Scientist: The target is a DUF6984 domain-containing protein from Acinetobacter vivianii, or possibly one domain of it. Its sequence: MKRLLKSGEKDFIFSMLDKINRKDYLSKIFDLVYVNEANDGGMGGLTFFIENNSDFDRSFGEVLVSVEFYDFDKIKVIATLNLDNKNQLYELDIFKVDFSPLSHPLDNSYRIERILD

The starting 94-residue minibinder: NEDDEERSNEADFEFIEEIASIFAEVLERIKKLSPDGDDELKKEVLESFKEIEELMKLIKEADDPRRRKILMYQLKKLVKITGRLLLELKESRR

The predicted pose of the binder on its target:
């Protein structure tokens, strides 16, 4: 179901973008961004909607940034921010390595341990 | 940007090694499941493992960084689907 990006999610994505000096994506995107929650078993993944992208099928284009953090249950989580084939924000991929749900909503209570590039 | 490409390749291989470790543990659990139960779900899981192994091989063999990134994306999607099937299988067999 389409919804607005939550403030915690925005904060976490900002932290990811800050790691690669790309805060400019945040200012361009967040005024217009709706998301769907990914069907990923509650890991916290999101797909981004871009208005007026009507005539082209969106597909994965490029990884913008990937980071590693740990959930409160100590399980490794990899968050990856992906761009589409037109270089627009496409997806936040959350991969918790034991496939269980994220134990806390995505926000800056999670500390990014390192960039995976 | 040869240094940037080298660092990206290292991150991809670290992810593949992590996935390999996870699947080794999961395969051990599947072998210990009762032979009774939902054979169709177990079959789906084993087929997914085959596809994942093929993707990992293709990623390791790929020379083109763009192709490798696309394969890594596909791998991540397939791994998440497989993980959810495993959780469903675990719940059905207790």
């Amino acid at each position: 179901m389409k919804r607005l990006l939550k403030s915690g999610e925005k904060d976490f994505i900002f932290s990811m973008l800050d790691k690669i000096n790309r805060k400019d994506y945040l200012s361009k995107i967040f005024d217009l961004v709706y998301v769907n929650e990914a069907n990923d078993g509650g890991m916290g993944g999101l797909t981004f909607f871009i208005e007026n992208n009507s005539d082209f099928d969106r597909s994965f284009g490029e990884v913008l940034v990937s980071v590693e953090f740990y959930d409160f249950d100590k399980i490794k989580v990899i968050a990856t921010l992906n761009l589409d084939n037109k270089n627009q924000l496409y997806e936040l991929d959350i991969f918790k390595v034991d496939f269980s749900p994220l134990s806390h909503p995505l926000d800056n209570s999670y500390r990014i341990e390192r960039i995976l590039d | 940007n040869e240094d940037d490409e080298e660092r990206s390749n290292e991150a991809d291989f670290e992810f593949i090694e992590e996935i390999a470790s996870i699947f080794a543990e999961v395969l051990e659990r599947i072998k210990k499941l009762s032979p009774d139960g939902d054979d169709e779900l177990k079959k789906e899981v084993l087929e997914s493992f085959k596809e994942i192994e093929e993707l990992m091989k293709l990623i390791k063999e790929a020379d083109d960084p763009r192709r490798r990134k696309i394969l890594m994306y596909q791998l991540k999607k397939l791994v998440k689907i497989t993980g959810r099937l495993l959780l469903e299988l675990k719940e059905s067999r207790r």

What is the site like?

Colleague: It spans strands and loops, with hydrophobic Phe95 and Phe99 and charged Lys76 and Asp93, faced by binder helices 1 and 3. All structures and binding effects here are computed, not measured. Mutations are in the binder, and the residues they touch are the target's.

Scientist: The first trial makes Val26Leu, Lys76Arg and Lys80Gln. Val26 has no steady contact, binder Lys76 grazes Thr80, and Lys80 salt-bridges Asp93, hydrogen-bonds to Ile94's backbone and packs on Phe95.

Colleague: This is predicted to bind much better and becomes the baseline. Leu26 reaches Phe99, Arg76 lies against Thr80 and Asp93, and Gln80 meets Asp40 and hydrogen-bonds to Asp93. Fuller packing may help, though the credit is shared.

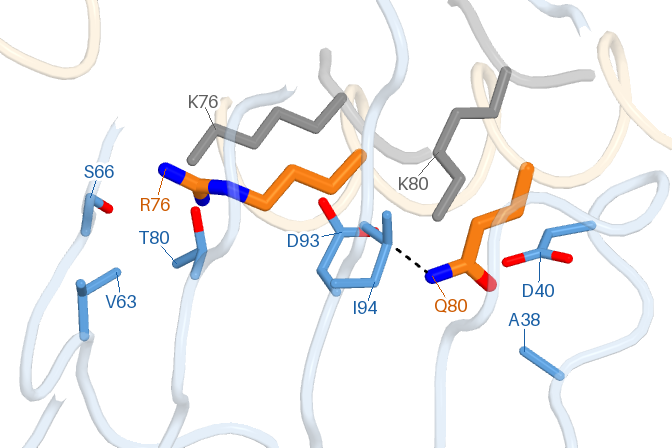
Lys80Gln and Lys76Arg near target Asp40, Thr80 and Asp93, with old side chains gray, new ones orange and target residues blue. Throughout, dashed lines are the polar contacts of just the one model drawn; the text goes by what most predictions agree on, which may be fewer bonds.

Scientist: What about Phe15Glu, Ile19Ala and Arg84Gly? Phe15 rests on Ile78 and Phe95, Ile19 on Phe95, and Arg84 on Asn39.

Colleague: They are predicted to impair binding greatly. Glu15 and Ala19 lose contact and Gly84 only skims its loop, probably leaving the hydrophobic patch uncovered.

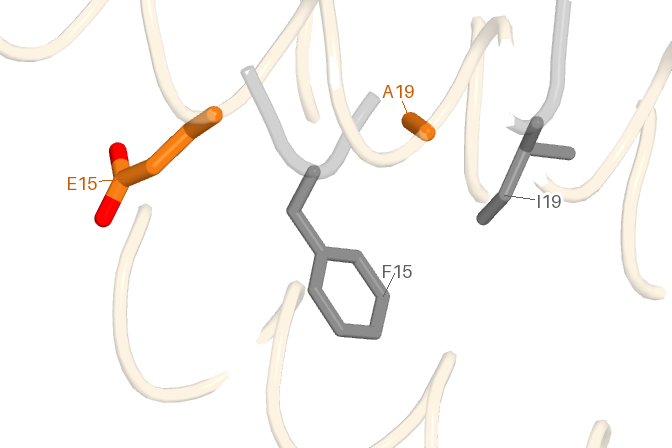
Phe15Glu and Ile19Ala, with the old binder laid onto the new pose.

Scientist: And Arg7Asp with Phe15Met? Arg7 salt-bridges Asp117, and Phe15 covers Ile78 and Phe95.

Colleague: That is far less likely to bind, by the model. The pose shifts and neither replacement holds contact. Aspartate may repel Asp117, and flexible methionine may replace a flat ring poorly.

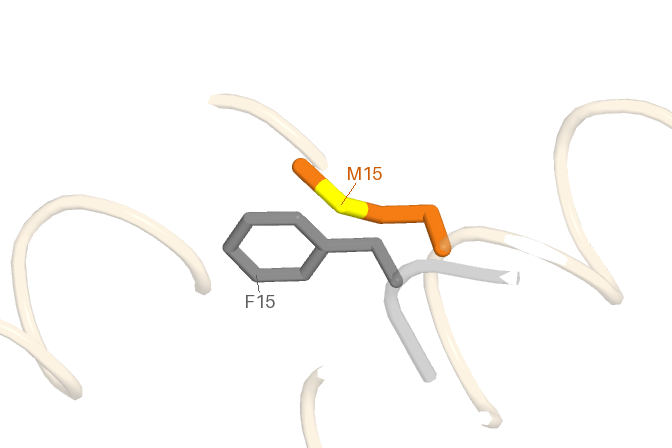
Phe15Met, with the old binder laid onto the new pose.

Scientist: Next come Arg76His, Gly83Tyr and Arg84Thr. Arg76 touches Thr80 and Asp93, Gly83 brushes Asp40, Gly41, Met43 and Phe99, and Arg84 meets Asn39.

Colleague: The design is predicted to bind much worse. No reliable pose emerges, so crowding by Tyr83 is only a guess.

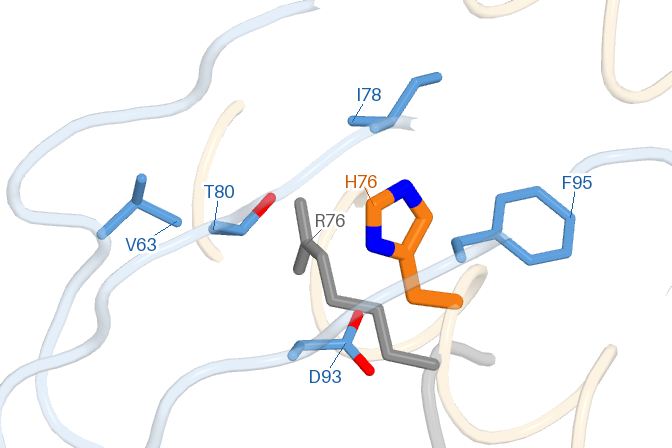
Arg76His near target Thr80, Asp93 and Phe95.

Scientist: How about Ala11Tyr, Gln80Tyr and Thr82Ile? Ala11 touches Leu116, Gln80 meets Asp40 and Asp93, and Thr82 lies on Phe99.

Colleague: They are predicted to impair binding severely. The model cannot place the binder with confidence, so contacts offer no explanation.

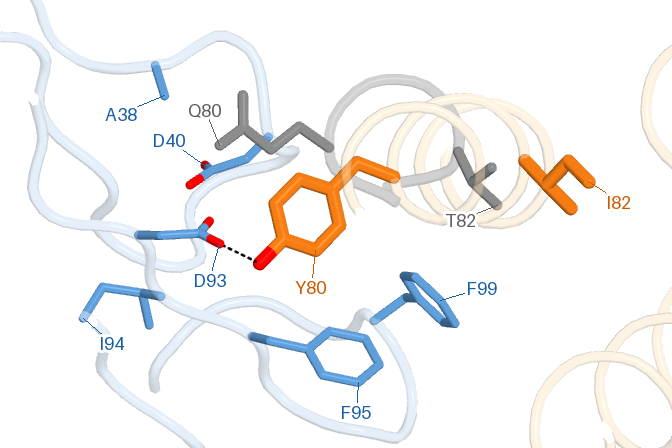
Gln80Tyr and Thr82Ile near target Asp40, Asp93 and Phe99.

Scientist: Take Glu10Gln, Glu14Gly and Lys69Phe. Glu10 grazes Asp117 and Lys69 grazes Phe60. Glu14 salt-bridges Lys76 and Arg114, touches Leu116 and sits near like-charged Glu68.

Colleague: This is predicted to bind far worse. The pose moves, Phe69 lands on Asp117, and Gln10 and Gly14 hold nothing. Losing both salt bridges probably hurts, and glycine can loosen a helix.

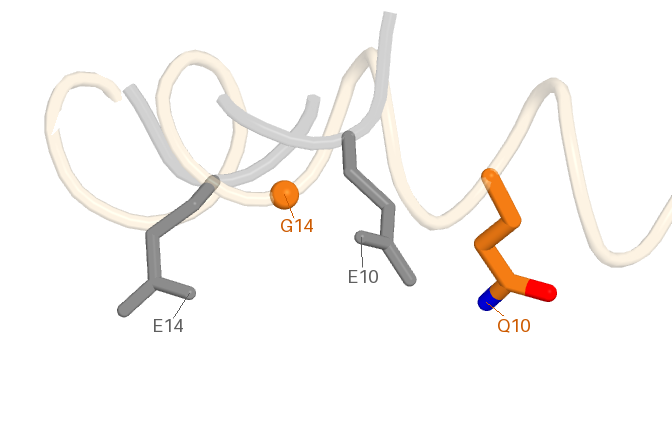
Glu14Gly and Glu10Gln, with the old binder laid onto the new pose.

Scientist: What of Ala11Arg and Gly83Arg, where alanine touches Leu116 and glycine skims the Asp40 loop and Phe99?

Colleague: That is much less likely to bind, by the model. The placement is uncertain, but long, charged side chains may not fit where such small ones sit.

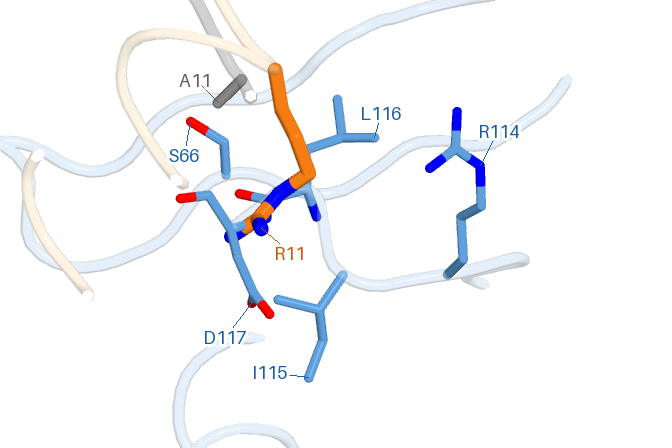
Ala11Arg, laid onto the earlier pose, near target Arg114, Leu116 and Asp117.

Scientist: And Phe15Tyr with Arg76Pro? Phe15 lies on Ile78 and Phe95, Arg76 on Thr80 and Asp93.

Colleague: The pair is predicted to impair binding sharply. In a shifted pose, Pro76 meets Phe95 and Tyr15 merely grazes Ser66, Thr80 and Leu116. Proline may distort helix 3, so tyrosine cannot be judged separately.

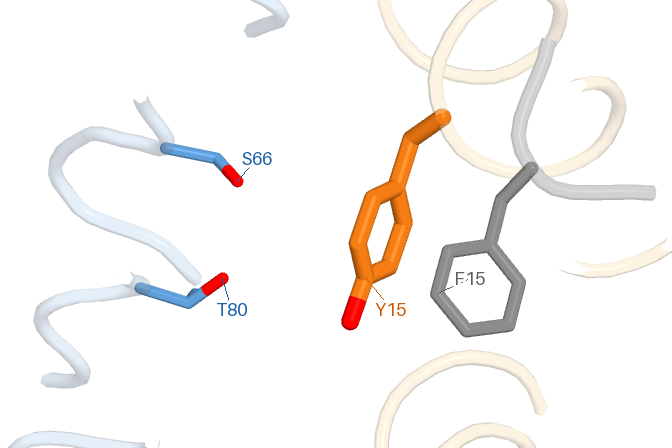
Phe15Tyr near target Ser66 and Thr80, with the old binder laid onto the new pose.

Scientist: Now Arg84Lys and Leu87His, at residues touching Asn39 and Gly41 respectively?

Colleague: This is predicted to bind about as well, and the baseline stays. Both contacts persist, suggesting a tolerant edge.

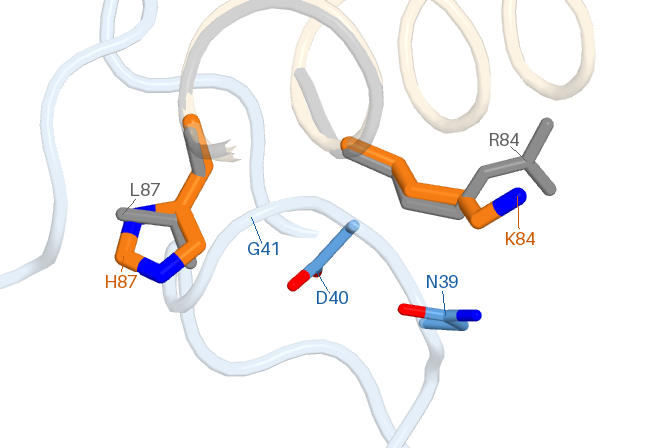
Arg84Lys and Leu87His near target Asn39, Asp40 and Gly41.

Scientist: Consider Glu10Asp, Ala11Tyr and Ile70Thr. Glu10 brushes Asp117, Ala11 touches Leu116, and Ile70 rests on Phe60.

Colleague: The variant is predicted to bind much worse. Tyr11 reaches Ile78 as well as Leu116, but Asp10 and Thr70 lose contact. Uncovering Phe60 or adding bulk at 11 could be responsible.

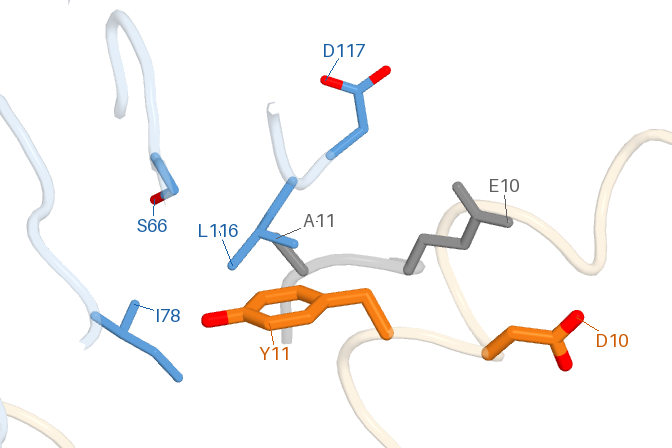
Ala11Tyr and Glu10Asp near target Ile78, Leu116 and Asp117.

Scientist: What about Phe15Glu, Glu28Ile and Gln80Ala? Phe15 covers Ile78 and Phe95, Glu28 has no steady partner, and Gln80 meets Asp40 and Asp93.

Colleague: That is far less likely to bind, by the model. No pose is dependable, though glutamate should suit a hydrophobic patch poorly, and alanine cannot keep glutamine's hydrogen bond.

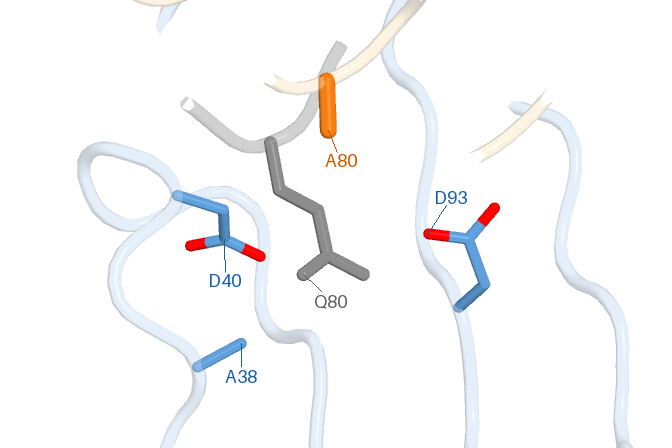
Gln80Ala near target Ala38, Asp40 and Asp93.

Scientist: And Glu14Lys with Ile22Leu? Glu14 pairs with Lys76 and Arg114, while Ile22 touches Asp98.

Colleague: They are predicted to impair binding greatly. The binder shifts and both positions lose contact, plausibly because lysine repels glutamate's positive partners.

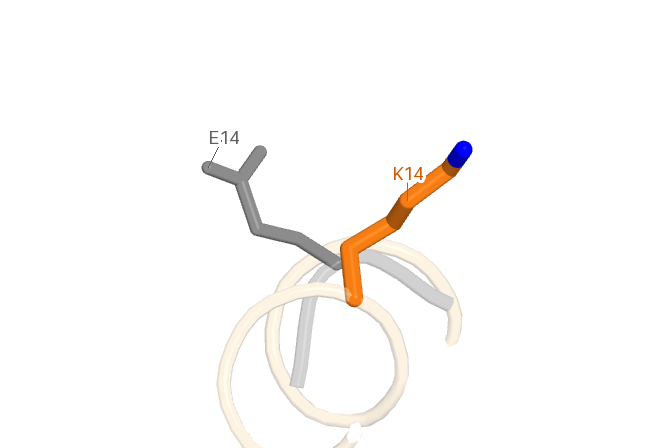
Glu14Lys, with the old binder laid onto the new pose.

Scientist: Then Glu18Asp and Lys69Glu? Glu18 salt-bridges Lys76 and packs against it and Val97, while Lys69 brushes Phe60.

Colleague: This is predicted to bind better and becomes the baseline. Asp18 keeps those contacts, while Glu69 lies against Phe60 and Glu62 and hydrogen-bonds to Val63's backbone. Binder Arg76 and Lys77 gain salt bridges to Asp93, and Ile22 reaches Phe99. These additions may explain it, but neither mutation is isolated.

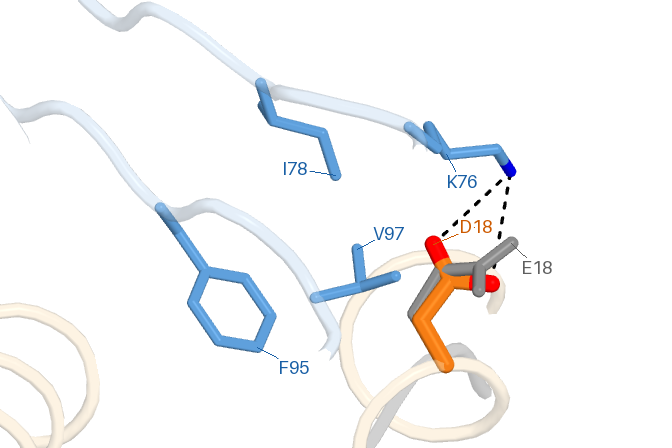
Glu18Asp near target Lys76 and Val97.

Scientist: From there, Phe15Leu and Asp18Tyr? Phe15 covers Ile78 and Phe95, and Asp18 meets Val97 and pairs with Lys76.

Colleague: The design is predicted to bind far worse. Leu15 retains only Phe95, and Tyr18 keeps the packing without the salt bridge. Either loss could matter.

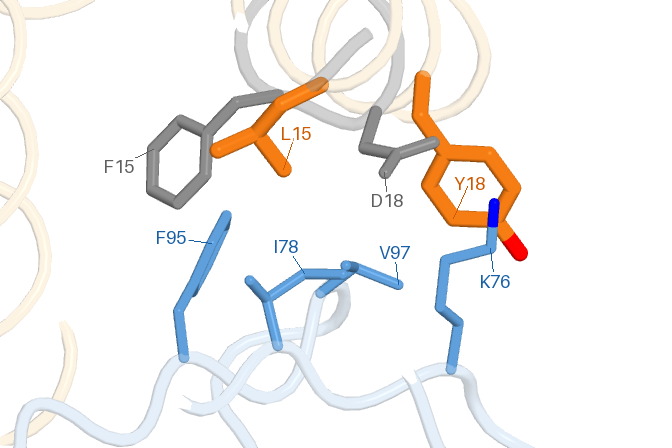
Asp18Tyr and Phe15Leu near target Lys76, Ile78, Phe95 and Val97.

Scientist: How about Arg7Phe and Gln80Asp? Arg7 now only grazes Asp117, and Gln80 touches Asp40 and hydrogen-bonds to Asp93.

Colleague: That is much less likely to bind, by the model. Phe7 still grazes Asp117, but Asp80 puts negative charge beside Asp93, probably trading a hydrogen bond for repulsion.

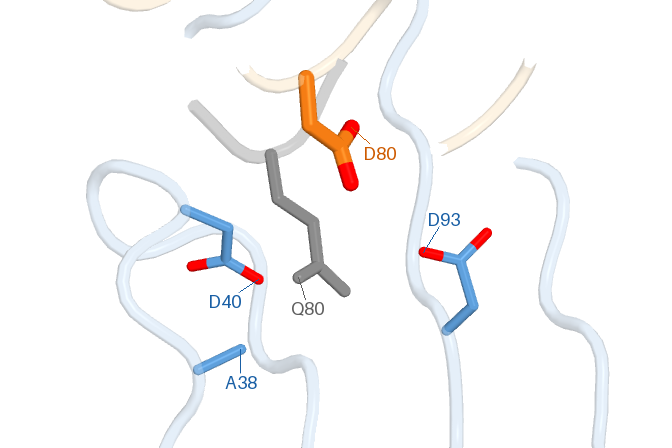
Gln80Asp near target Asp40 and Asp93.

Scientist: And Glu6Gln with Arg76Tyr? Glu6 brushes Asp117, while Arg76 touches Thr80 and salt-bridges Asp93.

Colleague: They are predicted to impair binding markedly. Gln6 loses contact, and Tyr76 lies on Asp93 and Phe95. A neutral ring probably suits this spot less than arginine's long, charged side chain.

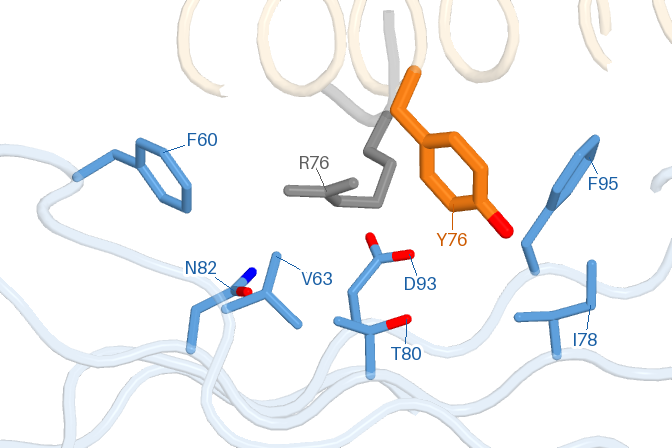
Arg76Tyr near target Thr80, Asp93 and Phe95.

Scientist: What of Arg76Leu and Leu86Met, where arginine meets Thr80 and Asp93, and Leu86 rests on Phe99?

Colleague: This is predicted to bind much worse. The pose shifts, Leu76 meets Phe95, and Met86 loses contact. Hydrophobic packing apparently cannot replace what is lost.

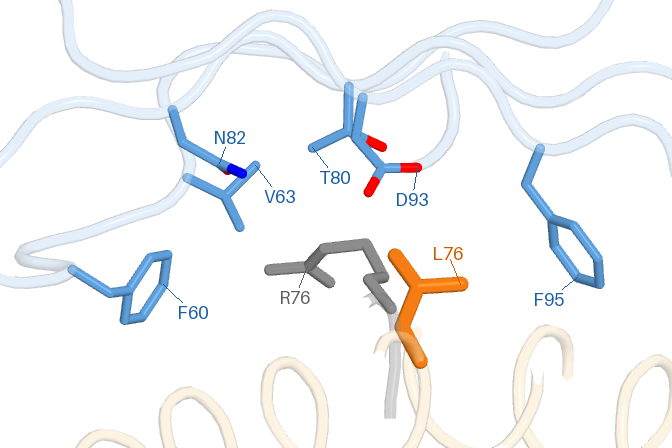
Arg76Leu near target Thr80, Asp93 and Phe95.

Scientist: Take Ser8Arg with Phe15Tyr. Ser8 grazes Asp117, and Phe15 covers Ile78 and Phe95.

Colleague: That is more likely to bind, by the model, and becomes the baseline. Tyr15 keeps both contacts, Arg8 has no steady partner, and the salt bridges from binder Arg76 and Lys77 to Asp93 disappear. Contacts do not explain the gain, but they point to proline as the problem in the earlier Phe15Tyr trial.

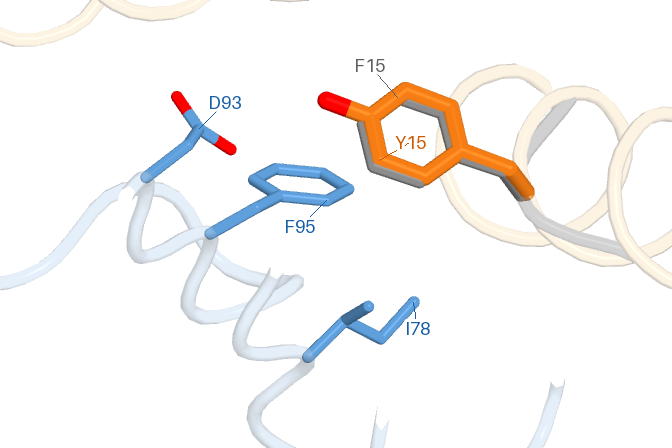
Phe15Tyr near target Ile78, Asp93 and Phe95.

Scientist: And Tyr15Ser with Arg29Gln? Tyr15 lies on Ile78 and Phe95, and Arg29 hydrogen-bonds to Asp98's backbone.

Colleague: They are predicted to impair binding greatly. Both lose contact as the pose moves, probably because the replacements are too short.

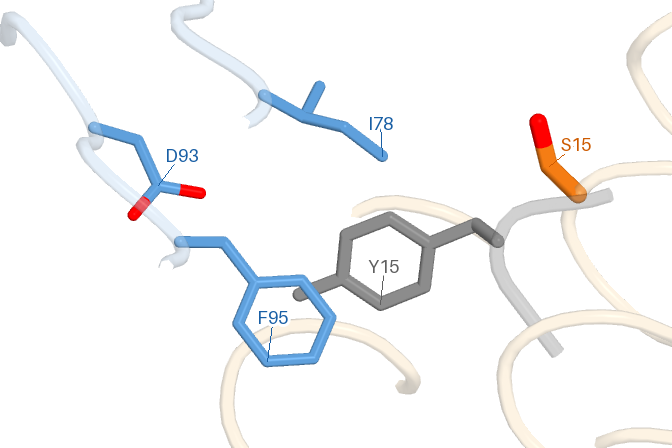
Tyr15Ser near target Ile78, Asp93 and Phe95.

Scientist: Which design is best overall?

Colleague: The one carrying Ser8Arg, Phe15Tyr, Glu18Asp, Val26Leu, Lys69Glu, Lys76Arg and Lys80Gln. It is predicted to bind far better than the start, with a confidently modelled interface. Its sequence: NEDDEERRNEADFEYIEDIASIFAELLERIKKLSPDGDDELKKEVLESFKEIEELMKLIKEADDPRRREILMYQLRKLVQITGRLLLELKESRR

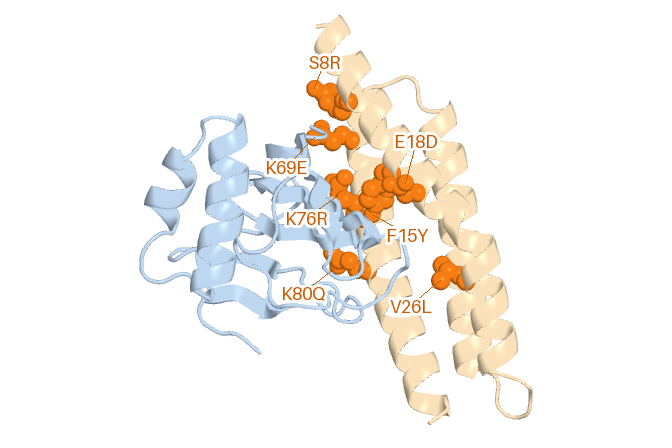
The final complex, with the target pale blue, the binder pale orange and side chains that differ from the start as orange spheres.

Scientist: So what does this target want?

Colleague: The predictions favor an aromatic ring at binder position 15 over target Ile78 and Phe95, backed by binder Ile19 and Val79. Binder Ile22, Leu26 and Leu86 cover target Phe99, and binder Ile70 and Tyr73 cover target Phe60. Acids at 14 and 18 suit target Lys76, with 14 also reaching Arg114. Arginine at 76 and glutamine at 80 suit target Asp93, and glutamate at 69 reaches Val63's backbone.

The predictions disfavor non-aromatic residues at 15, glycine or lysine at 14, replacing Arg76, an acid at 80, and bulk at 11 or 83. Since every trial combines mutations, each single-position preference remains an inference.